User: The target is a SpoIIAA-like protein from Aquimarina: MPYKINETLLSKHDIGIGSFYFYNNLLISEINEGVTMSVDNTKELYKLIDKYYGKSTPFVYIANRIHSYSFEPTGHYDFEKTFPNAKALAVVVYDKINTRAAEFEKVFVGPPMAIFNNVDKAIDWIQQYIPKD

The starting antibody Fv, numbered sequentially along each chain, is: VH: DVQLQESGPSLVKPSQTLSLTCSVTGDSVTSDAWSWIRKFPGNRLEYMGYVTRYGKISYNPSLKSRISITRDTSKNQYYLDLNSVTTEDTATYYCANIIRDYWGQGTLVTVSA VL: DIVLTQSPATLSVTPGNSVSLSCRASQSDGALLHWYQQKSHESPRLLIKYVSESVSGIPSRFSGSGSGTDFTLSINSVETEDFGMYFCQQTLVTPLTFGGGTKLEIK

The two are predicted to dock like this:
């Protein structure tokens, strides 16, 4: 419960690749140290996202990268095709190398994306992309 | 399956503009980030620039204001214009996606009087 | 810019022997380092991504290793089809850069 968000936490899921905090229209991820993300080990995450948001409920995503992990940046193409209802991405990084890697990652991201060094700033920024109905 | 093919002149005179077309099949030009890369005599590779899925452009600073990359979504093509060429621009030019292993065949462009 | 320095520039080898190709980065590239092969009259082909990750369809005799600024492409039991140019590439920062290449040729 470390996040100060003006929404009710629906659920926290600890799965093999990390911890995922689901709010009404916001997902926050904390991927575990040393994970290499793959089709196989993200299947459960995709099922959870589908459970809470489906393909049509708008949501935004914060990747809180408190640990180092690897993924193919073209994985954004598949994610966005699967969840066209994902409306924005904030990436929170804590060192210069990962900050630079996230800047290049933007090449692969279609929705609005921004990079922060502080999760509270990411939460503040991403609110503008959450629908207000 | 994605395929890329370069087209354009093989000979350009100094001070003219080198213009190339990349035709993309098997994917939309709006579905990936697409780049121009050239290989000089002596086998040095240089990224020239790219266009993102939303049409944002990034250029290698070494090419300064000489380079222009554009795209035409209706023809599923993207383009390279390199202004004010010199003999040092003689190279094999490739279109490619940025990180995935899709490359055109390459086209040799010679800049000579 | 991150400068990638490959050595040696040319490597002569008898088929069947094993070789290692070096790539050194001017600063850490965050393990965003990839290897390409280019044979004469062909387009580059991705061999290894992210330092050591195998690519589908690439023979297992190709492997990568390294960390920080020092990276190695290894070819166990070189075959005649392996002769050509080898390039490392970094994708950490723009402009994206390639090494100067190593030519692998028959001894």

Every structure and effect discussed here is a computed prediction, with no binding measurements behind it.

What does heavy Asp32Ile + heavy Arg53Asn do in the first trial?

Model: It is predicted to be harmless, with no clear gain, so the starting design remains the parent. Heavy Ile32 loses the aspartate's faint contact with target Tyr77, while heavy Asn53 rests against that ring as the arginine does.

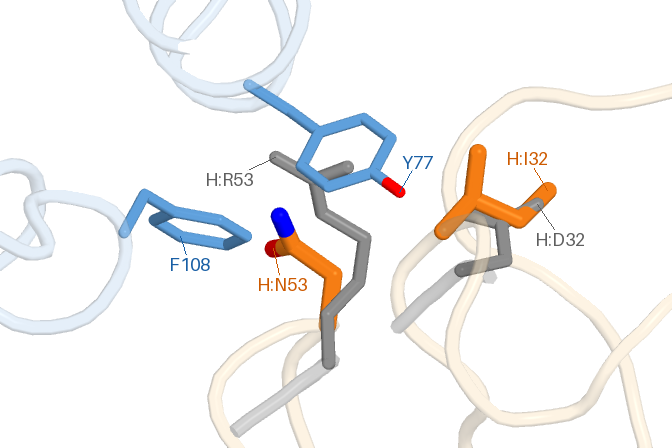
Heavy Asp32Ile + heavy Arg53Asn near target Tyr77 and Phe108, with the old binder overlaid on the new pose (old side chains gray, new orange, target blue). These views use one predicted model apiece and draw its polar contacts as dashes; a bond that most other predictions lack is treated as absent in the text.

User: What about heavy Arg100Lys + light Leu32Ile?

Model: The pair underperforms badly in silico. Neither original residue touches the target consistently, and the variant has no reliable pose, so contacts cannot explain why such conservative edits cost so much.

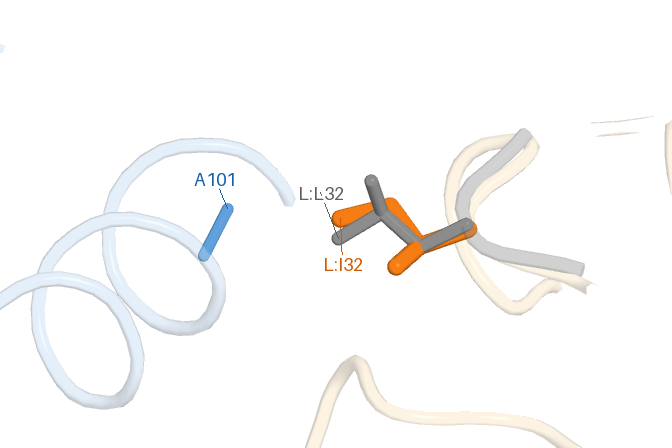
Light Leu32Ile near target Ala101, overlaid on the parent's pose.

User: And heavy Asp101Ser + light Leu92Ala?

Model: That is a predicted loss. Light Leu92 sits against target Ile97 and Ala101, and alanine may be too short to cover this hydrophobic patch. Heavy Asp101 has no stable contact. The new pose is uncertain, and either edit could be responsible.

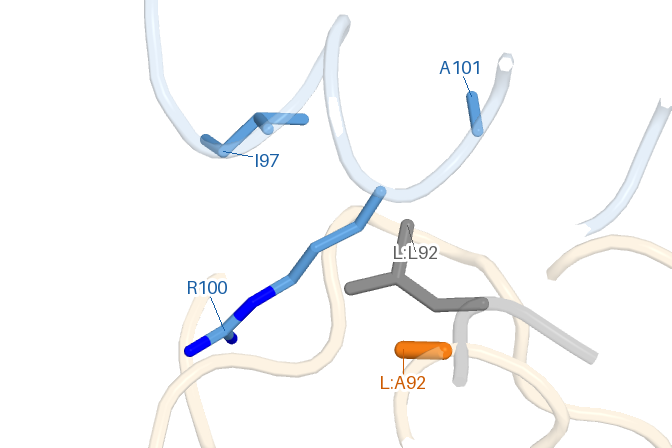
Light Leu92Ala beside target Ile97, Arg100 and Ala101.

User: How does heavy Arg100Tyr + light Thr91Glu fare?

Model: It is predicted to be neutral, and the parent stays. Light position 91 trades a glancing contact with target Phe104 for packing against Pro73, and heavy Ile98 meets target Phe108. Heavy position 100 holds no lasting contact with either side chain.

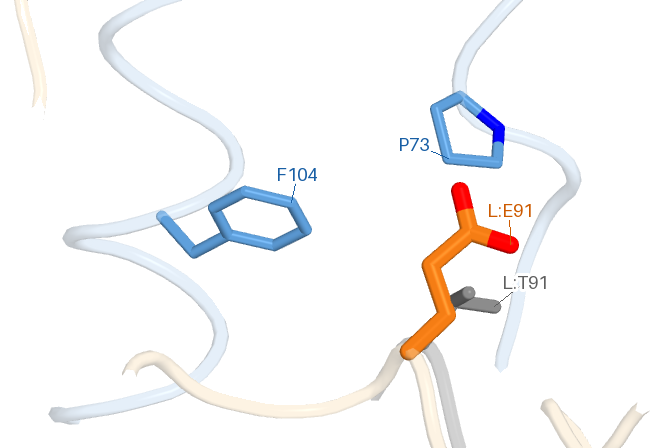
Light Thr91Glu near target Pro73 and Phe104, with the old binder overlaid on the new pose.

User: What happens with heavy Arg100Pro + light Pro95Leu?

Model: It is predicted to diminish binding. Neither original residue engages the target steadily, and the variant cannot be placed with confidence. Adding one proline and removing another may reshape both CDR3 loops.

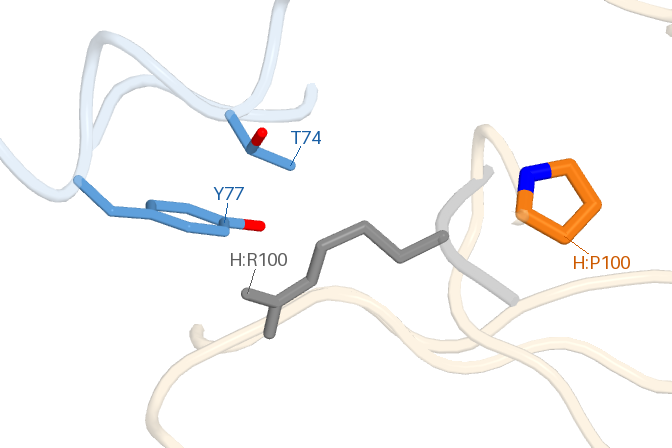
Heavy Arg100Pro near target Thr74 and Tyr77.

User: Next is heavy Asp32Tyr + heavy Ile98Tyr.

Model: This underperforms in silico. In the parent, heavy Asp32 only grazes target Tyr77 and heavy Ile98 has no persistent contact. Two added rings might crowd the interface, but there is no dependable pose to confirm that.

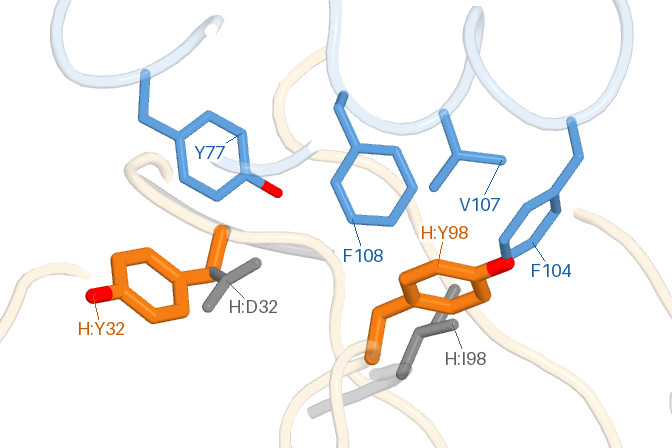
Heavy Asp32Tyr + heavy Ile98Tyr near target Tyr77, Phe104, Val107 and Phe108, overlaid on the parent's pose.

User: What about heavy Tyr50Lys + heavy Tyr54Trp?

Model: A large predicted loss follows. Heavy Tyr54 lies against target Gly110, while heavy Tyr50 lacks a regular partner. Tryptophan may fit that target loop poorly, or lysine may put a charge near hydrophobic surface; the variant's pose is too uncertain to tell.

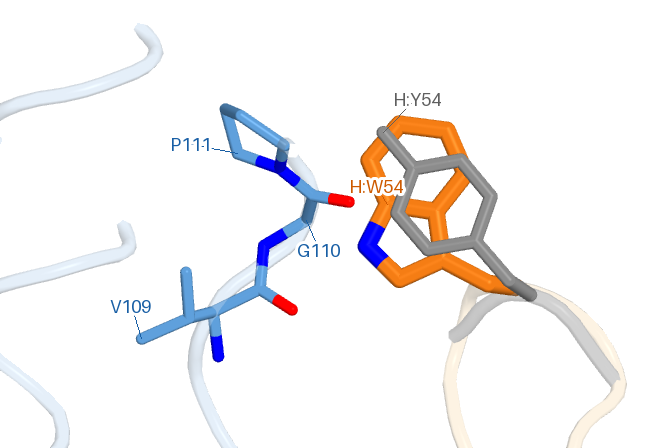
Heavy Tyr54Trp near target Val109, Gly110 and Pro111, overlaid on the parent's pose.

User: And light Gly30Asn + light Leu32Ser?

Model: This is predicted to boost binding greatly and becomes the parent. Neither old residue has a stable contact. Now light Asn30 hydrogen-bonds to target Asn98 and, through its own backbone, to target Ser70, which light Ser32 brushes. Light Tyr50 gains packing and a backbone hydrogen bond at target Phe71, and heavy Ile99 reaches target Pro73. Small polar side chains may let CDR-L1 settle against this polar surface, though the edits share the credit.

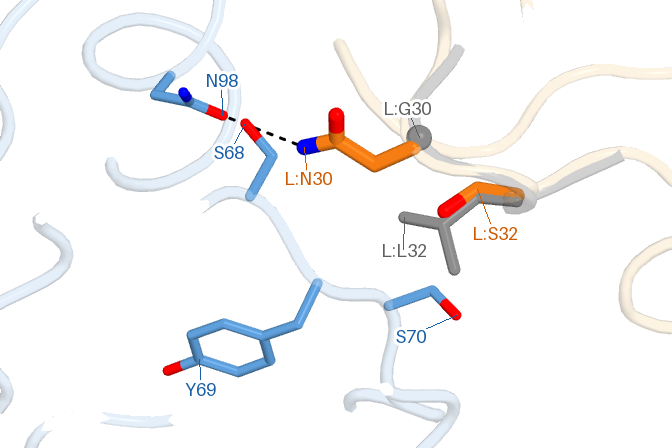
Light Gly30Asn + light Leu32Ser near target Ser68, Tyr69, Ser70 and Asn98, with the old binder overlaid on the new pose.

User: What does heavy Arg100Leu + light Val93Glu do to this parent?

Model: It is predicted to be very harmful, and no trustworthy pose emerges. Heavy Arg100 only skims target Thr74 and Tyr77, but light Val93 nestles against target Ile97, Arg100 and Ala101. Despite the nearby target arginine, glutamate may suit that largely nonpolar spot poorly.

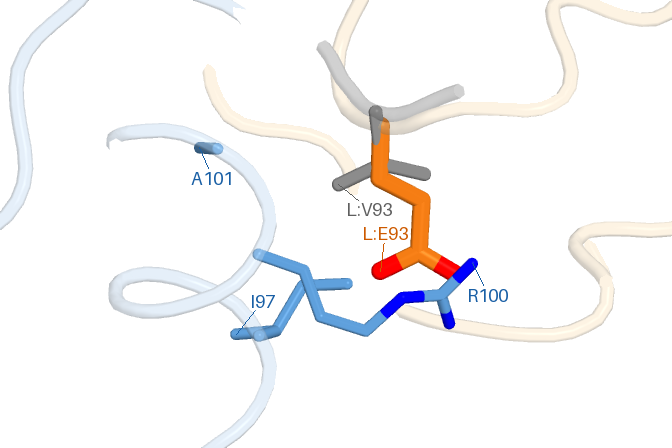
Light Val93Glu beside target Ile97, Arg100 and Ala101, overlaid on the parent's pose.

User: How about heavy Thr52Leu + heavy Arg100Thr?

Model: The predicted loss is large. Heavy Thr52 sits against target Val107, where leucine may be too bulky, and heavy Arg100 has only its faint contacts to lose. With the new pose unresolved, the cause remains open.

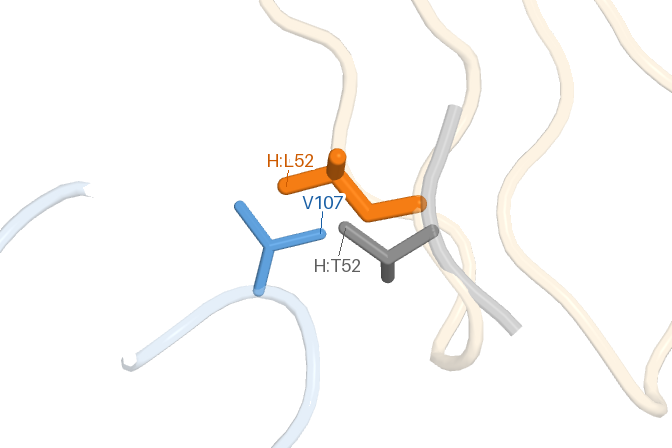
Heavy Thr52Leu beside target Val107.

User: And heavy Asp32Tyr + light Lys49Arg?

Model: It is predicted to diminish binding sharply. Heavy Asp32 packs against target Tyr77 in this parent, and tyrosine gives that up. Light position 49, in the framework, stays marginally in touch with target Glu72. New heavy-chain contacts at target Val107 and Phe108 evidently do not compensate.

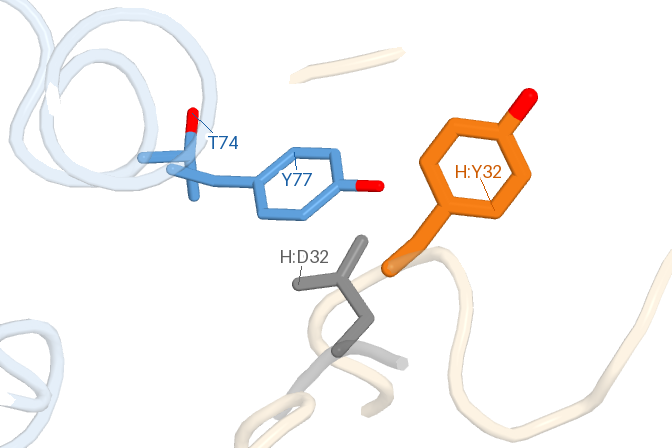
Heavy Asp32Tyr near target Thr74 and Tyr77.

User: What about heavy Ser31Val + heavy Asp32Leu?

Model: The variant underperforms in silico. Heavy Leu32 meets target Thr74 as well as Tyr77, but heavy Val31 loses the serine's slight touch on Tyr77. Heavy Ile99 leaves target Thr74 and light Ile2 leaves target Ile97, while light Lys49 gains a salt bridge to target Glu72. These mixed changes give no clear explanation.

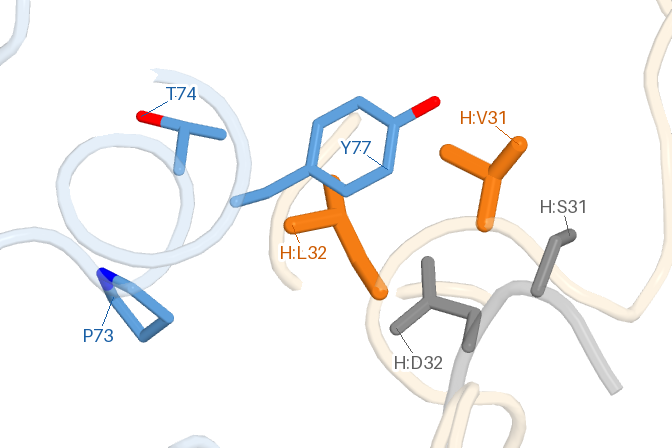
Heavy Ser31Val + heavy Asp32Leu near target Pro73, Thr74 and Tyr77.

User: How does heavy Tyr54Lys + light Ala31Lys do?

Model: It brings a predicted gain and is carried forward as the parent. Heavy position 54 gives up a hydrogen bond to target Glu80 and packing on Val109, but keeps its contact with Gly110 and now hydrogen-bonds to that backbone. Heavy Arg53 adds a bond to the backbone of target Phe108. Light Lys31 grazes target Gly34 and Thr36 as well as the Ser70 that alanine reaches. Flexible hydrogen-bond donors may suit this exposed target backbone, although neither edit is tested alone.

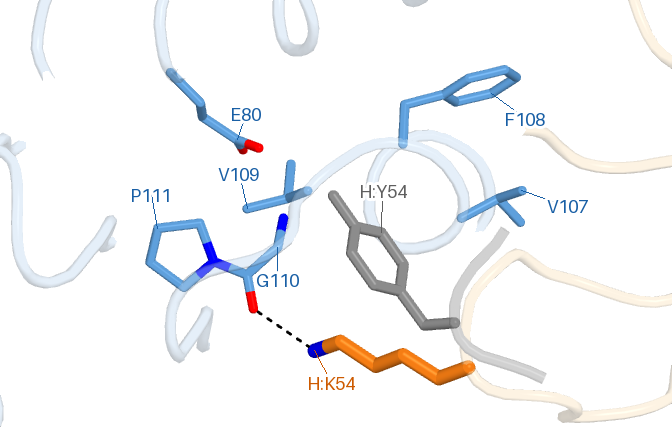
Heavy Tyr54Lys near target Glu80 and the stretch from Val107 to Pro111.

User: Next is light Tyr50Leu + light Leu96Phe.

Model: That is predicted to be very harmful. Light Leu50 still touches target Thr36, Phe71 and Glu72, but loses Ser70 and, lacking a hydroxyl, the hydrogen bonds to the Phe71 and Glu72 backbone. Light Asn30 also lets go of target Asn98. Light position 96 keeps its contact with target Phe104, so the lost bonds are the likelier cause.

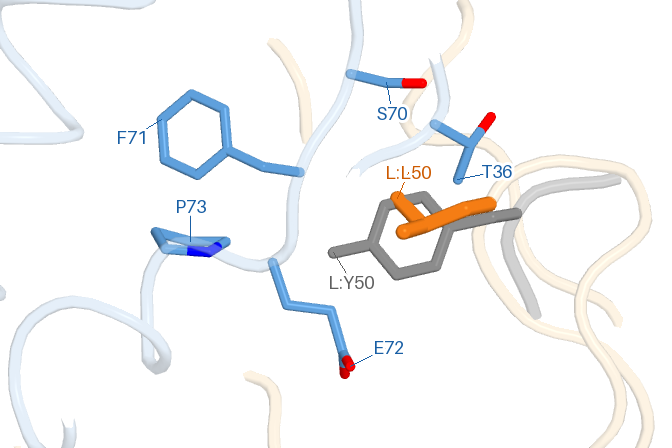
Light Tyr50Leu beside target Thr36, Ser70, Phe71, Glu72 and Pro73.

User: And heavy Ile99Val + light Thr91Ser?

Model: Trimming these side chains gives a predicted loss. Heavy Ile99 spans target Pro73, Phe104 and Phe108, whereas valine meets Glu72, Pro73 and Thr74, leaving both rings. Heavy Ile98 loses those rings too. Light position 91 grazes target Phe104 either way, which points toward poorer hydrophobic packing by CDR-H3.

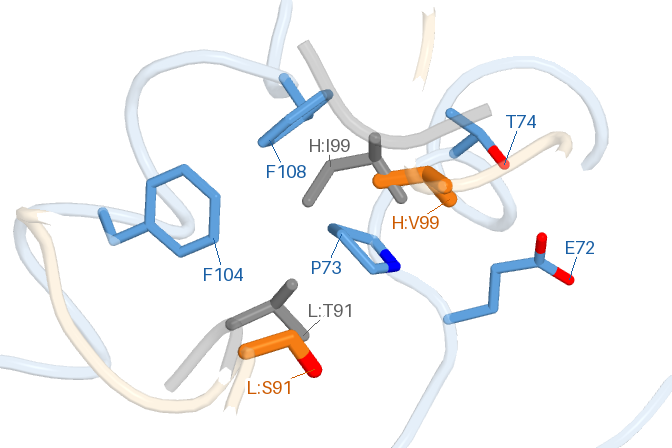
Heavy Ile99Val + light Thr91Ser near target Glu72, Pro73, Thr74, Phe104 and Phe108.

User: What about light Leu92Asn + light Thr94Leu?

Model: It underperforms by a wide margin in silico. Polar light Asn92 only skims target Ile97 and Ala101, where leucine packs. Light Leu94 keeps the contact with target Phe104 but loses the hydrogen bond from its backbone to target Arg100. Light Tyr50 also slips off target Thr36 and Phe71, suggesting a wider shift of the light chain.

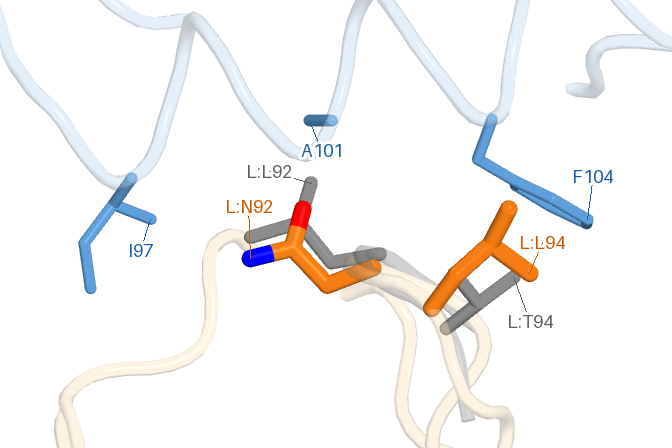
Light Leu92Asn + light Thr94Leu near target Ile97, Ala101 and Phe104.

User: And heavy Tyr50Ile + light Lys31Ser?

Model: The pair is predicted to diminish binding. Heavy position 50 moves from target Val107 to Phe108, and light Ser31 keeps only the faint Ser70 contact. Heavy Thr52 and Lys56 gain contacts around target Val107, but heavy Asp32 loses target Tyr77 and heavy Arg53 loses its Phe108 backbone bond, which may outweigh them.

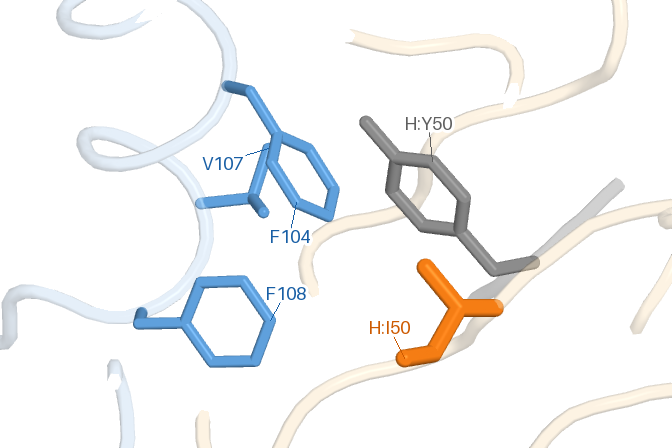
Heavy Tyr50Ile near target Phe104, Val107 and Phe108.

User: Which design is best overall?

Model: The one carrying light Gly30Asn + light Leu32Ser and heavy Tyr54Lys + light Ala31Lys, a large predicted gain over the start, with a confidently modelled interface: VH: DVQLQESGPSLVKPSQTLSLTCSVTGDSVTSDAWSWIRKFPGNRLEYMGYVTRKGKISYNPSLKSRISITRDTSKNQYYLDLNSVTTEDTATYYCANIIRDYWGQGTLVTVSA VL: DIVLTQSPATLSVTPGNSVSLSCRASQSDNKSLHWYQQKSHESPRLLIKYVSESVSGIPSRFSGSGSGTDFTLSINSVETEDFGMYFCQQTLVTPLTFGGGTKLEIK

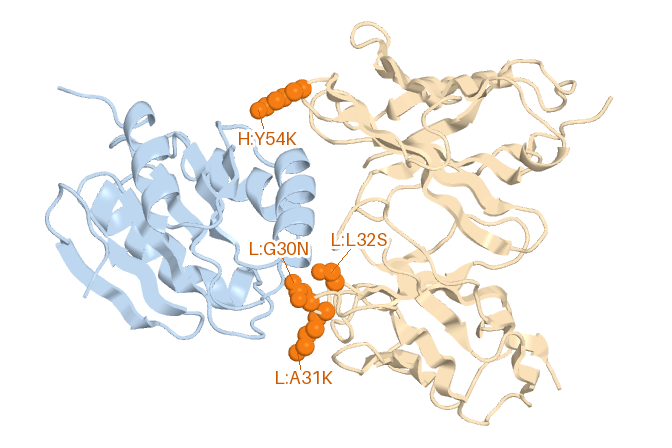
The final complex, with the target pale blue, the binder pale orange and side chains that differ from the start as orange spheres.

User: What does this target want from a binder?

Model: The predictions favor a hydrophobic center: heavy Ile98, heavy Ile99 and light Leu96 against target Phe104, with both isoleucines also on Phe108. Light Leu92 and Val93 cover target Ile97 and Ala101, while heavy Tyr50 and Thr52 meet target Val107.

Around it, they favor hydrogen-bonding and charged side chains. Light Tyr50 holds the backbone of target Phe71 and Glu72, light Asn30 meets target Asn98 with a small serine nearby at light 32, and the backbone of light Thr94 bonds to target Arg100. Heavy Asp32 bonds to target Tyr77 and heavy Lys54 to the target Gly110 backbone. Salt bridges join heavy Arg53 to target Glu80 and light Lys49 to target Glu72.

Since every trial pairs edits, single-position lessons are inferences. The predictions argue against shortening heavy Ile99 or light Leu92, making light 92 or 93 polar, replacing light Tyr50 with leucine, and adding bulk at heavy 52 or a ring at heavy 32.